User: The target is the dinitrogenase iron-molybdenum cofactor biosynthesis protein from Candidatus Lokiarchaeota archaeon: MRKIIAIPANGPDLSDTISEHFGHCNYYLGVQINEDQTFEKTFSIQNNGHTGCMEPVMNLINKSVTEVIVGGIGGRPYMGFIQLGIPLNQGIVGRTVRENVELFINGKLTPLKDASCGGDPTHTHN

The starting nanobody, numbered sequentially along its chain, is: DVQLQESGGGLVQAGGSLRLSCAASGSITFNDVAGWWRQAPGKEREFVARILGDGSTFLADSVKGRFTISIDSAENTLALQMNRLKPEDTAVYYCFAFVGRFYWGQGTQVTVSS

Predicted complex (target, then binder):
């Protein structure tokens, strides 16, 4: 099954580290994972500021994102992804986007159950 | 306050079909993103499908190939066509729409008998 993973990052390339923050990252990278488990970057969106908590969520949905890897995420965007049926995975801060995608492919990342930068996940409809 | 209203639920034999509808009232439209969740007795809610305003769709693996999600903009309704129903599809089905914030329906029961 093909997956399109969104990863907040500190730079535009797979060699850049993942961001500690979903809303305050420098870039949102998209990575397509193919049926044979190869992967490639398919988009890079520079974050030139943010105006609403849901704007990045909707921008990623419009890029056909199927899952997210985050270093940290606030309650409002967390709830947005959950309500849209997009799974989140806890990334490893300090490692690159590439390393985190490899960990995801190998089943080494843990699903994110709660917002990690604040917010109230008990508001969810799950 | 505006609301979403589901209809079309009921009892159906396995292998059968149902079409769920979700009507929006007030200023709610399905222009950004809308979709369906379901909850079986004693289980957590499960994502079923979403549709974007440009018509693109995403369905959960458990229903892909059997369910279709669509928007009728003229009637301002969201639909879920459910084919080849299985007993594990038995659940309360909830529609949602995002228009600045999330809105949820109250749910409609679908029961699939074996």
């Amino acid at each position: 099954m093909r997956k399109i993973i969104a990863i907040p990052a500190n730079g535009p390339d797979l060699s850049d580290t993942i961001s500690e923050h979903f809303g305050h990252c420098n870039y949102y990278l998209g990575v397509q994972i193919n049926e044979d488990q190869t992967f490639e970057k398919t988009f890079s969106i520079q974050n030139n500021g943010h105006t609403g908590c849901m704007e990045p969520v909707m921008n990623l949905i419009n890029k056909s994102v199927t899952e997210v890897i985050v270093g940290g995420i606030g309650g409002r965007p967390y709830m947005g992804f959950i309500q849209l049926g997009i799974p989140l995975n806890q990334g490893i801060v300090g490692r690159t986007v590439r390393e985190n995608v490899e960990l995801f492919i190998n089943g080494k990342l843990t699903p994110l159950k709660d917002a990690s930068c604040g917010g109230d996940p008990t508001h969810t409809h799950n | 306050d505006v609301q979403l209203q589901e209809s079309g639920g009921g009892l159906v034999q396995a292998g059968g079909s149902l079409r769920l509808s979700c009507a929006a009232s007030g200023s709610i439209t399905f222009n950004d993103v809308a979709g369906w969740w379901r909850q079986a007795p004693g289980k957590e809610r499960e994502f079923v499908a979403r549709i974007l305003g440009d018509g693109s769709t995403f369905l959960a693996d458990s229903v892909k190939g059997r369910f279709t999600i669509s928007i009728d903009s003229a009637e301002n309704t969201l639909a879920l066509q459910m084919n080849r129903l299985k007993p594990e599809d038995t659940a309360v089905y909830y529609c949602f729409a995002f228009v600045g914030r999330f809105y949820w329906g109250q749910g409609t029961q679908v029961t699939v008998s074996s």

Every structure and outcome here is a computed prediction, unconfirmed by experiment.

In the first trial, do the binder changes F96->L and F102->I weaken or strengthen binding?

Model: They greatly weaken predicted binding, so the starting design remains the template. Both rings belong to CDR3: F96 rests on target L84, and F102 on target M54, G80, Q83 and L84. The variant has no reliable placement, perhaps because smaller side chains cover this mostly hydrophobic patch poorly.

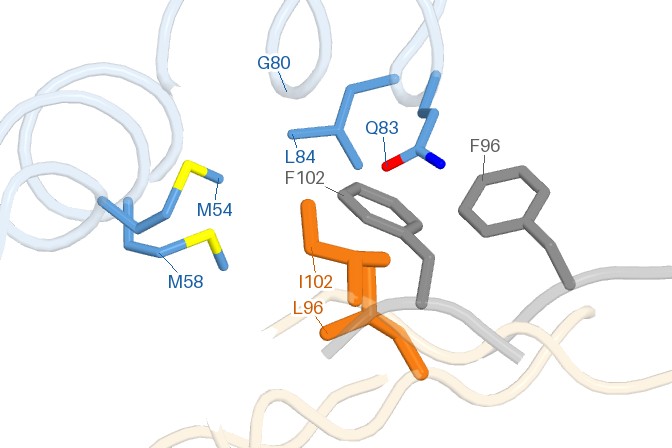
F96->L and F102->I, old side chains gray and new orange, with target M54, M58, G80, Q83 and L84 in blue. Here and below, any dashes link polar atoms that lie close in one sampled model; the text goes by what most predictions agree on, which may be fewer bonds.

User: Before I order F58->S, does it hurt binding?

Model: Yes, predicted binding suffers. In CDR2, F58 only grazes target T66, and serine makes no lasting contact. Binder R50 also shifts its packing from target I86 to L84, so the ring may matter indirectly.

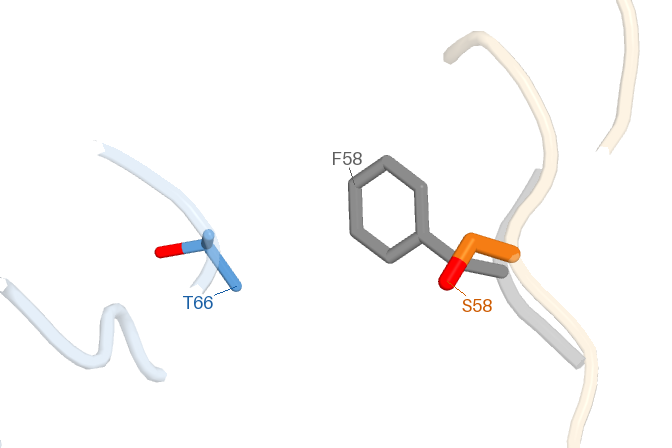
F58->S with target T66.

User: How does F102->W affect recognition of the target?

Model: Recognition is predicted to suffer. Tryptophan keeps the same partners and binder R50 gains packing on target L84, but binder F98 loses target M58. The larger ring may disturb its neighbour.

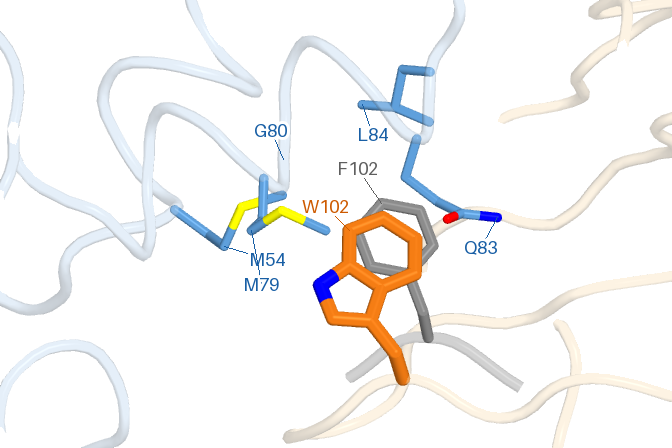
F102->W with target M54, M79, G80, Q83 and L84.

User: Do F98->S and G100->P sacrifice binding strength?

Model: Yes, much of the predicted strength goes. In CDR3, F98 lies against target M54 and M58, while G100 brushes target R76. No convincing complex emerges afterwards. Either the lost ring or proline's backbone restriction could be responsible.

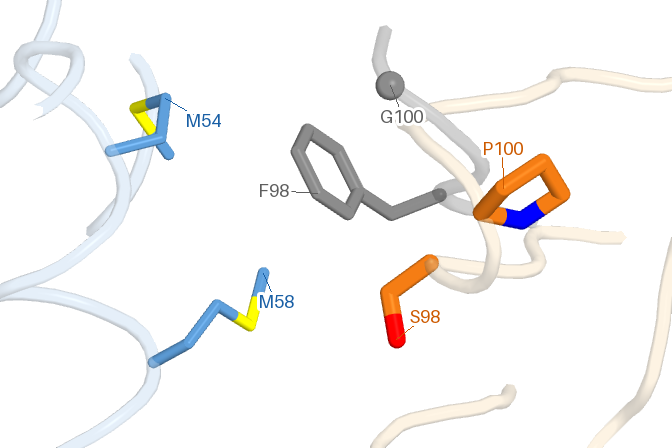
F98->S and G100->P with target M54 and M58.

User: Does F98->L weaken or strengthen binding?

Model: It weakens predicted binding. Leucine keeps target M58 and reaches L84, but neither it nor binder F102 now packs against target M54. Methionine pairs well with aromatic faces, so hydrophobicity alone seems insufficient here.

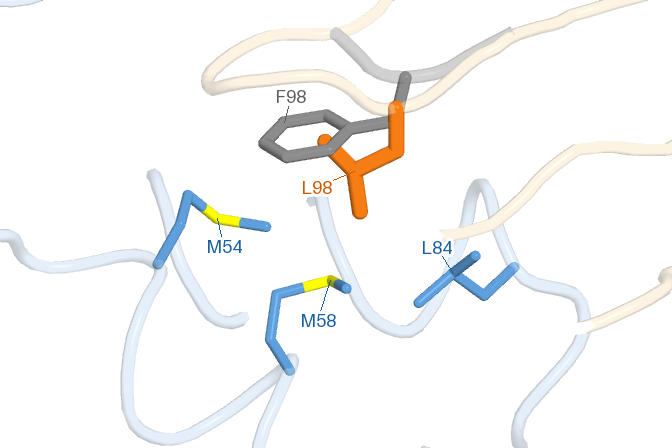
F98->L with target M54, M58 and L84.

User: Before F102->I alone goes on the order sheet, does it hurt binding?

Model: Yes, predicted binding suffers badly. Without the ring spanning target M54, G80, Q83 and L84, the binder has no dependable placement. A flat ring probably fits over the helix at G80 better than a short, branched side chain. This change could by itself account for the first trial's outcome.

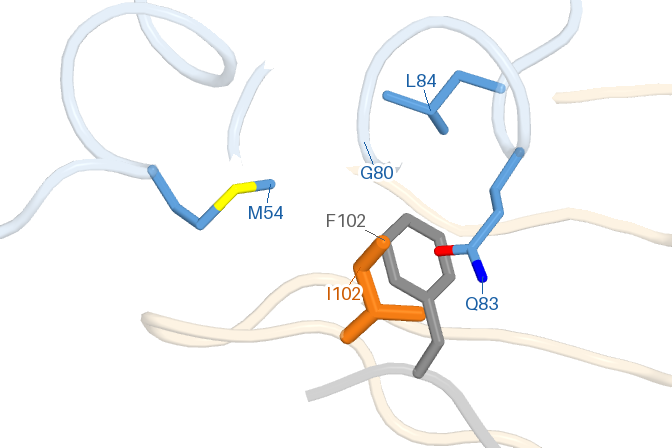
F102->I with target M54, G80, Q83 and L84.

User: Could you explain the effect of D32->E and S56->R on recognition?

Model: Predicted recognition improves, and both changes enter the template. In CDR2, S56 has no stable partner, whereas the longer arginine hydrogen-bonds to target S64 and the backbone of N62. Binder W104 gains a hydrogen bond to target Q83, though binder R50 loses its packing on target I61. Position 32, in CDR1, skims target M58 either way. Arginine looks the likelier contributor, but this trial does not isolate it.

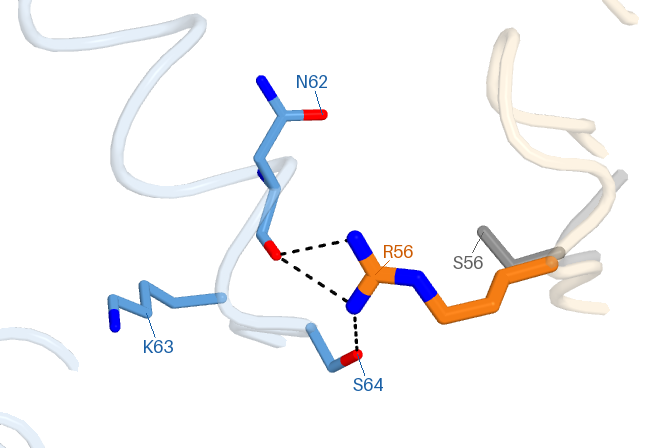
S56->R with target N62, K63 and S64.

User: Do L52->Y and F98->L cost binding strength?

Model: Yes, predicted strength falls sharply. In the template, L52 of CDR2 sits against target I61, and F98 against target M54 and M58. The variant cannot be placed reliably. F98->L is already unfavourable alone, and a bulky tyrosine may add crowding.

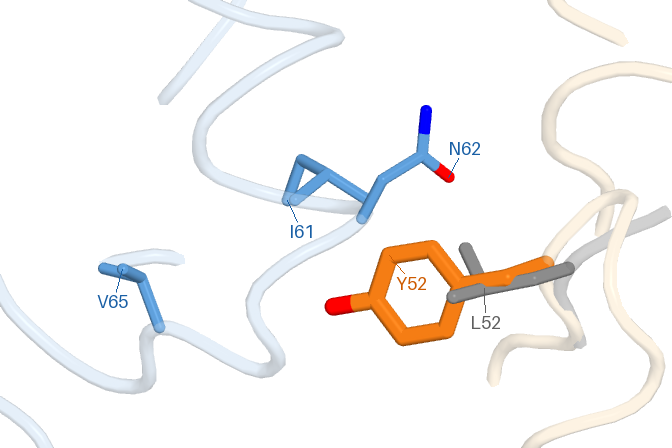
L52->Y, overlaid on the template's pose, with target I61, N62 and V65.

User: Do R56->K and F96->R weaken or strengthen binding?

Model: They weaken modelled binding severely, leaving no trustworthy complex. Lysine may not reproduce arginine's hydrogen bonds to target N62 and S64, while R96 would put a charge where a ring meets hydrophobic target L84. Their shares of the loss are unknown.

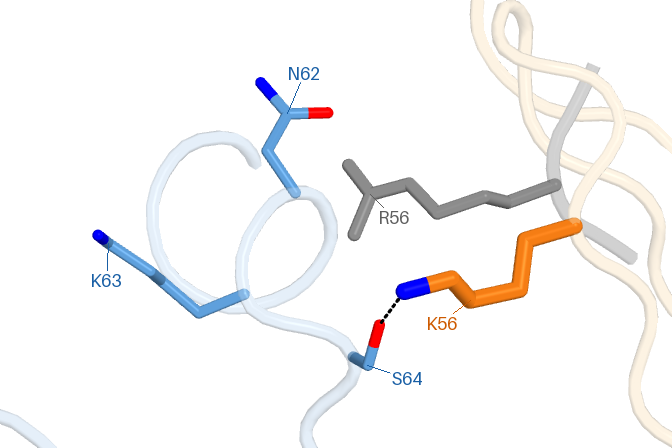
R56->K with target N62, K63 and S64.

User: Before I order L52->I with F98->M, do they hurt binding?

Model: Yes, predicted binding suffers greatly. Isoleucine keeps target I61, but M98 holds only target M54, losing M58. Binder F102 also loses M54, while binder F58 gains target S64. A flexible methionine may support the CDR3 cluster less well than a ring, though isoleucine could contribute too.

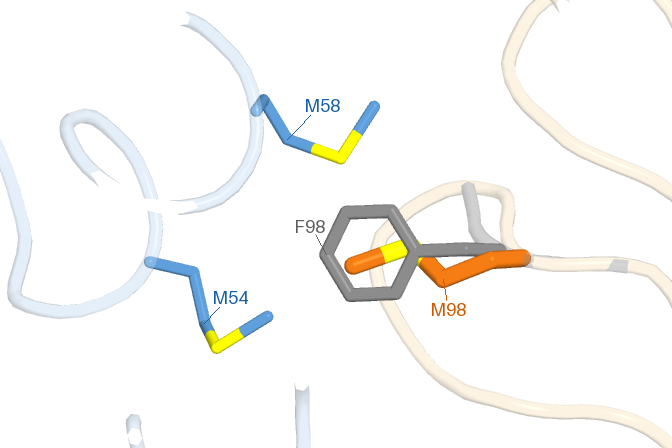
F98->M with target M54 and M58.

User: What do R56->S and F102->W do to recognition?

Model: Predicted recognition suffers heavily. Serine gives up the hydrogen bonds to target N62 and S64, and tryptophan keeps target M54, Q83 and L84 but loses G80. Binder R50 also leaves target I86, and binder W104 loses its hydrogen bond to Q83. Losses in CDR2 and CDR3 probably add up.

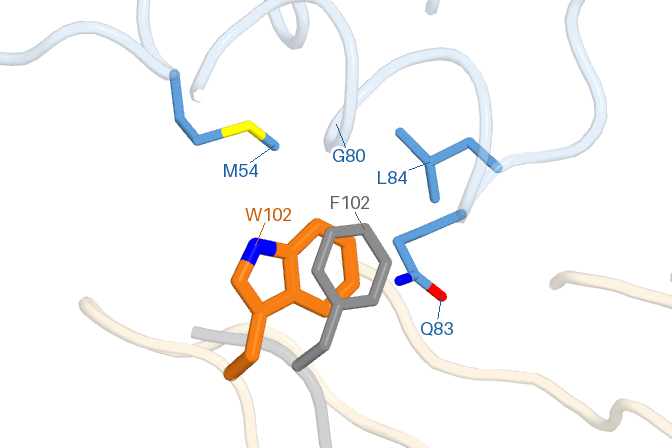
F102->W with target M54, G80, Q83 and L84.

User: Do R50->M and F98->V sacrifice binding strength?

Model: Yes, a large loss is predicted, with no credible bound arrangement. R50, in CDR2, lies against target I86 and hydrogen-bonds to the backbone of target V65 and L84. Methionine's side chain cannot donate those bonds, and valine is probably too short to bridge target M54 and M58.

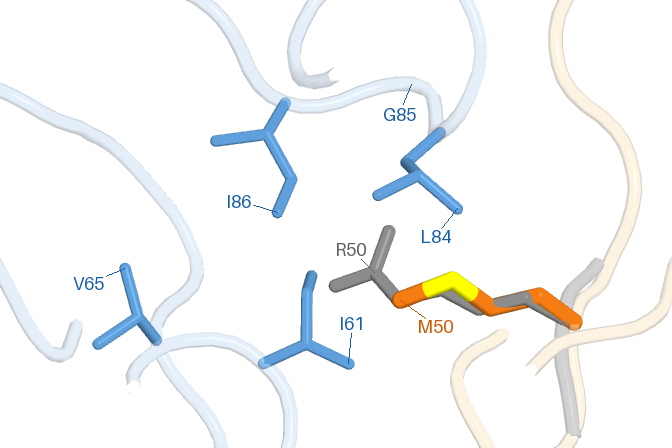
R50->M, overlaid on the template's pose, with target I61, V65, L84, G85 and I86.

User: Does F98->Y weaken or strengthen binding?

Model: It strengthens predicted binding and joins the template. Tyrosine keeps an aromatic face against target M54 and M58 while adding a hydroxyl. No new hydrogen bond to the target appears, so the contacts do not explain the gain.

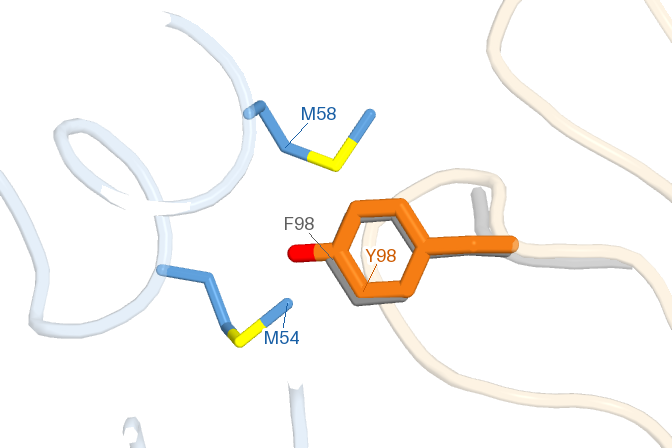
F98->Y with target M54 and M58.

User: Before I add L52->S with R56->T to the order, do they hurt binding?

Model: Yes, binding is expected to suffer. In this template, position 52 only grazes target I61 and N62, with either side chain. Threonine merely brushes target S64 and lacks arginine's hydrogen bonds to it and N62, so shorter reach at 56 is the likelier cause.

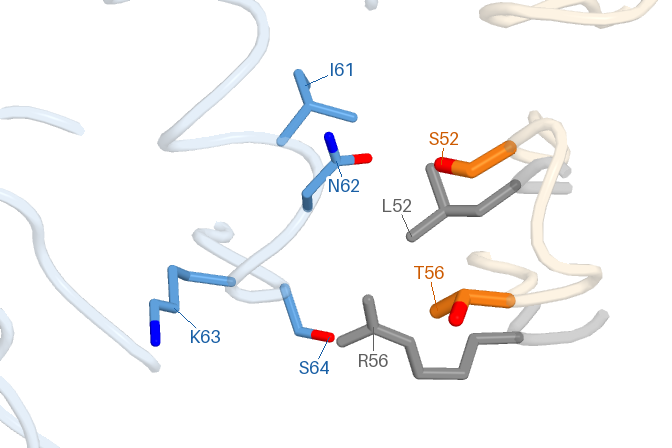
L52->S and R56->T with target I61, N62, K63 and S64.

User: How does recognition respond to R50->Q and F102->L?

Model: It is predicted to suffer greatly, and the binder's placement becomes uncertain. Glutamine may fall short of the target V65 and L84 backbone that R50 reaches while lying along target I61 and I86. Leucine removes the ring covering target M54, G80, Q83 and L84. Either change could dominate.

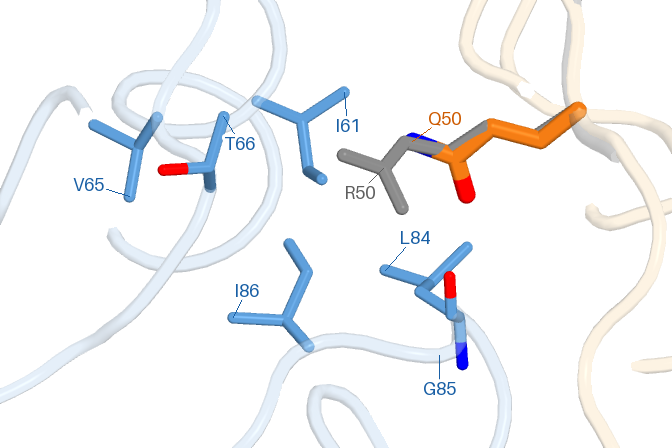
R50->Q, overlaid on the template's pose, with target I61, V65, T66, L84, G85 and I86.

User: Does F102->P sacrifice binding strength?

Model: Yes, computed strength drops steeply, with no well-defined complex. Proline is unlikely to cover target M54, G80, Q83 and L84 as phenylalanine does, and it may also distort CDR3.

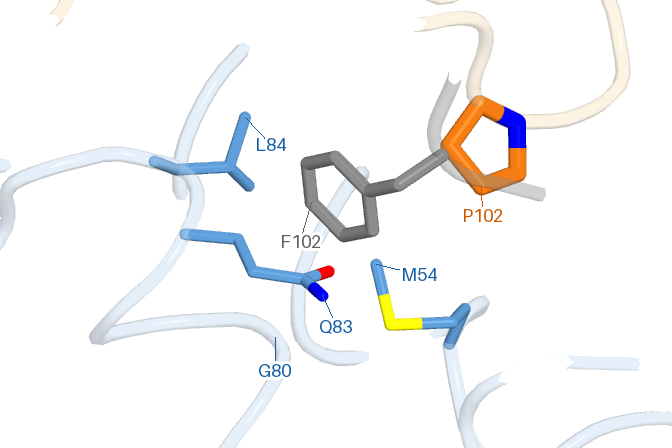
F102->P with target M54, G80, Q83 and L84.

User: Do E32->R and G100->Q weaken or strengthen binding?

Model: Neither; predicted binding is about steady, and the template stays. Arginine rests on target M58, which glutamate only skims, while position 100 has no lasting contact either way. Binder F58 trades target T66 for S64. Tolerance of a charge reversal suggests that charge at 32 matters little.

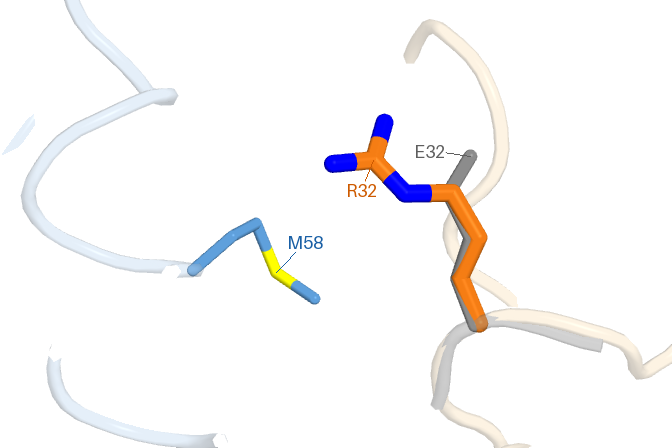
E32->R with target M58.

User: Before I order A34->S with T57->P, do they hurt binding?

Model: No, they are predicted to help, and both enter the template. Neither position 34 in CDR1 nor 57 in CDR2 steadily touches the target, before or after, so contacts do not explain this. Proline might stiffen the loop beside R56, but that is conjecture.

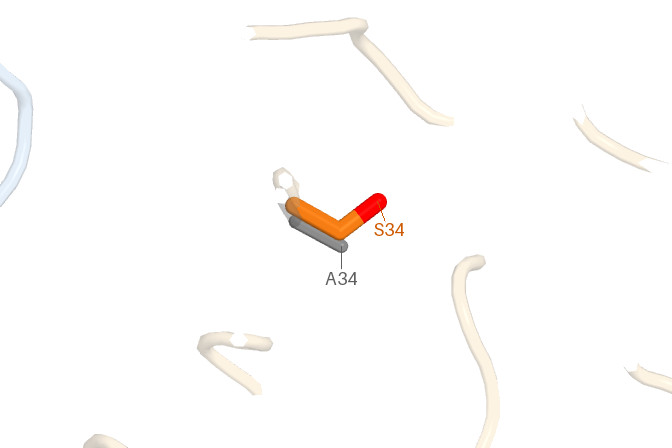
A34->S, with no target residue close enough to draw.

User: Which design is best overall?

Model: The one carrying D32->E, A34->S, S56->R, T57->P and F98->Y, whose interface is confidently modelled and whose predicted binding is far better than the start's: DVQLQESGGGLVQAGGSLRLSCAASGSITFNEVSGWWRQAPGKEREFVARILGDGRPFLADSVKGRFTISIDSAENTLALQMNRLKPEDTAVYYCFAYVGRFYWGQGTQVTVSS

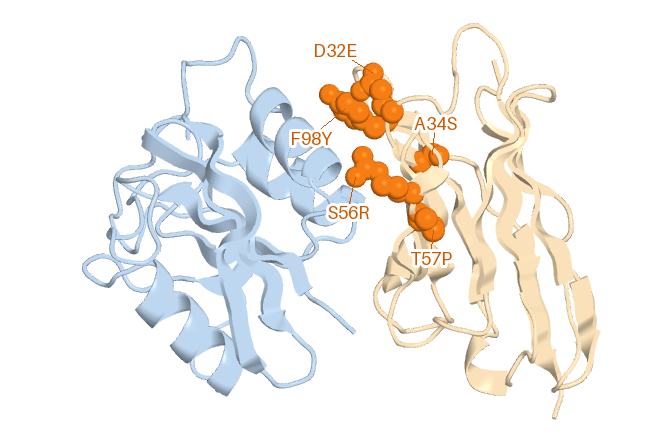
The final complex, target pale blue and binder pale orange, with side chains that differ from the start as orange spheres.

User: What does this target want from a binder?

Model: The predictions favour aromatic CDR3 side chains over target M54, M58, G80, Q83 and L84. Binder position 102 prefers phenylalanine to tryptophan, isoleucine or proline. Position 98 prefers tyrosine, then phenylalanine, to leucine. F96 also covers L84, though it is only replaced alongside other changes.

They also favour long hydrogen-bond donors in CDR2: R50 for the target backbone at V65 and L84, and R56 for target N62 and S64, both judged from paired changes. Binder L52 adds hydrophobic contact with target I61, F58 outperforms serine beside target T66, and S34 with P57 helps as a pair. Binder V33, W37, F47 and W104 surround target Q83 to G85, but no alternatives to them are tried.

Binder positions 32 and 100 appear more tolerant, although proline at 100 remains suspect. The predictions argue against replacing the CDR3 rings with aliphatic, small polar or charged side chains, enlarging the ring at 102, or shortening the arginines at 50 and 56.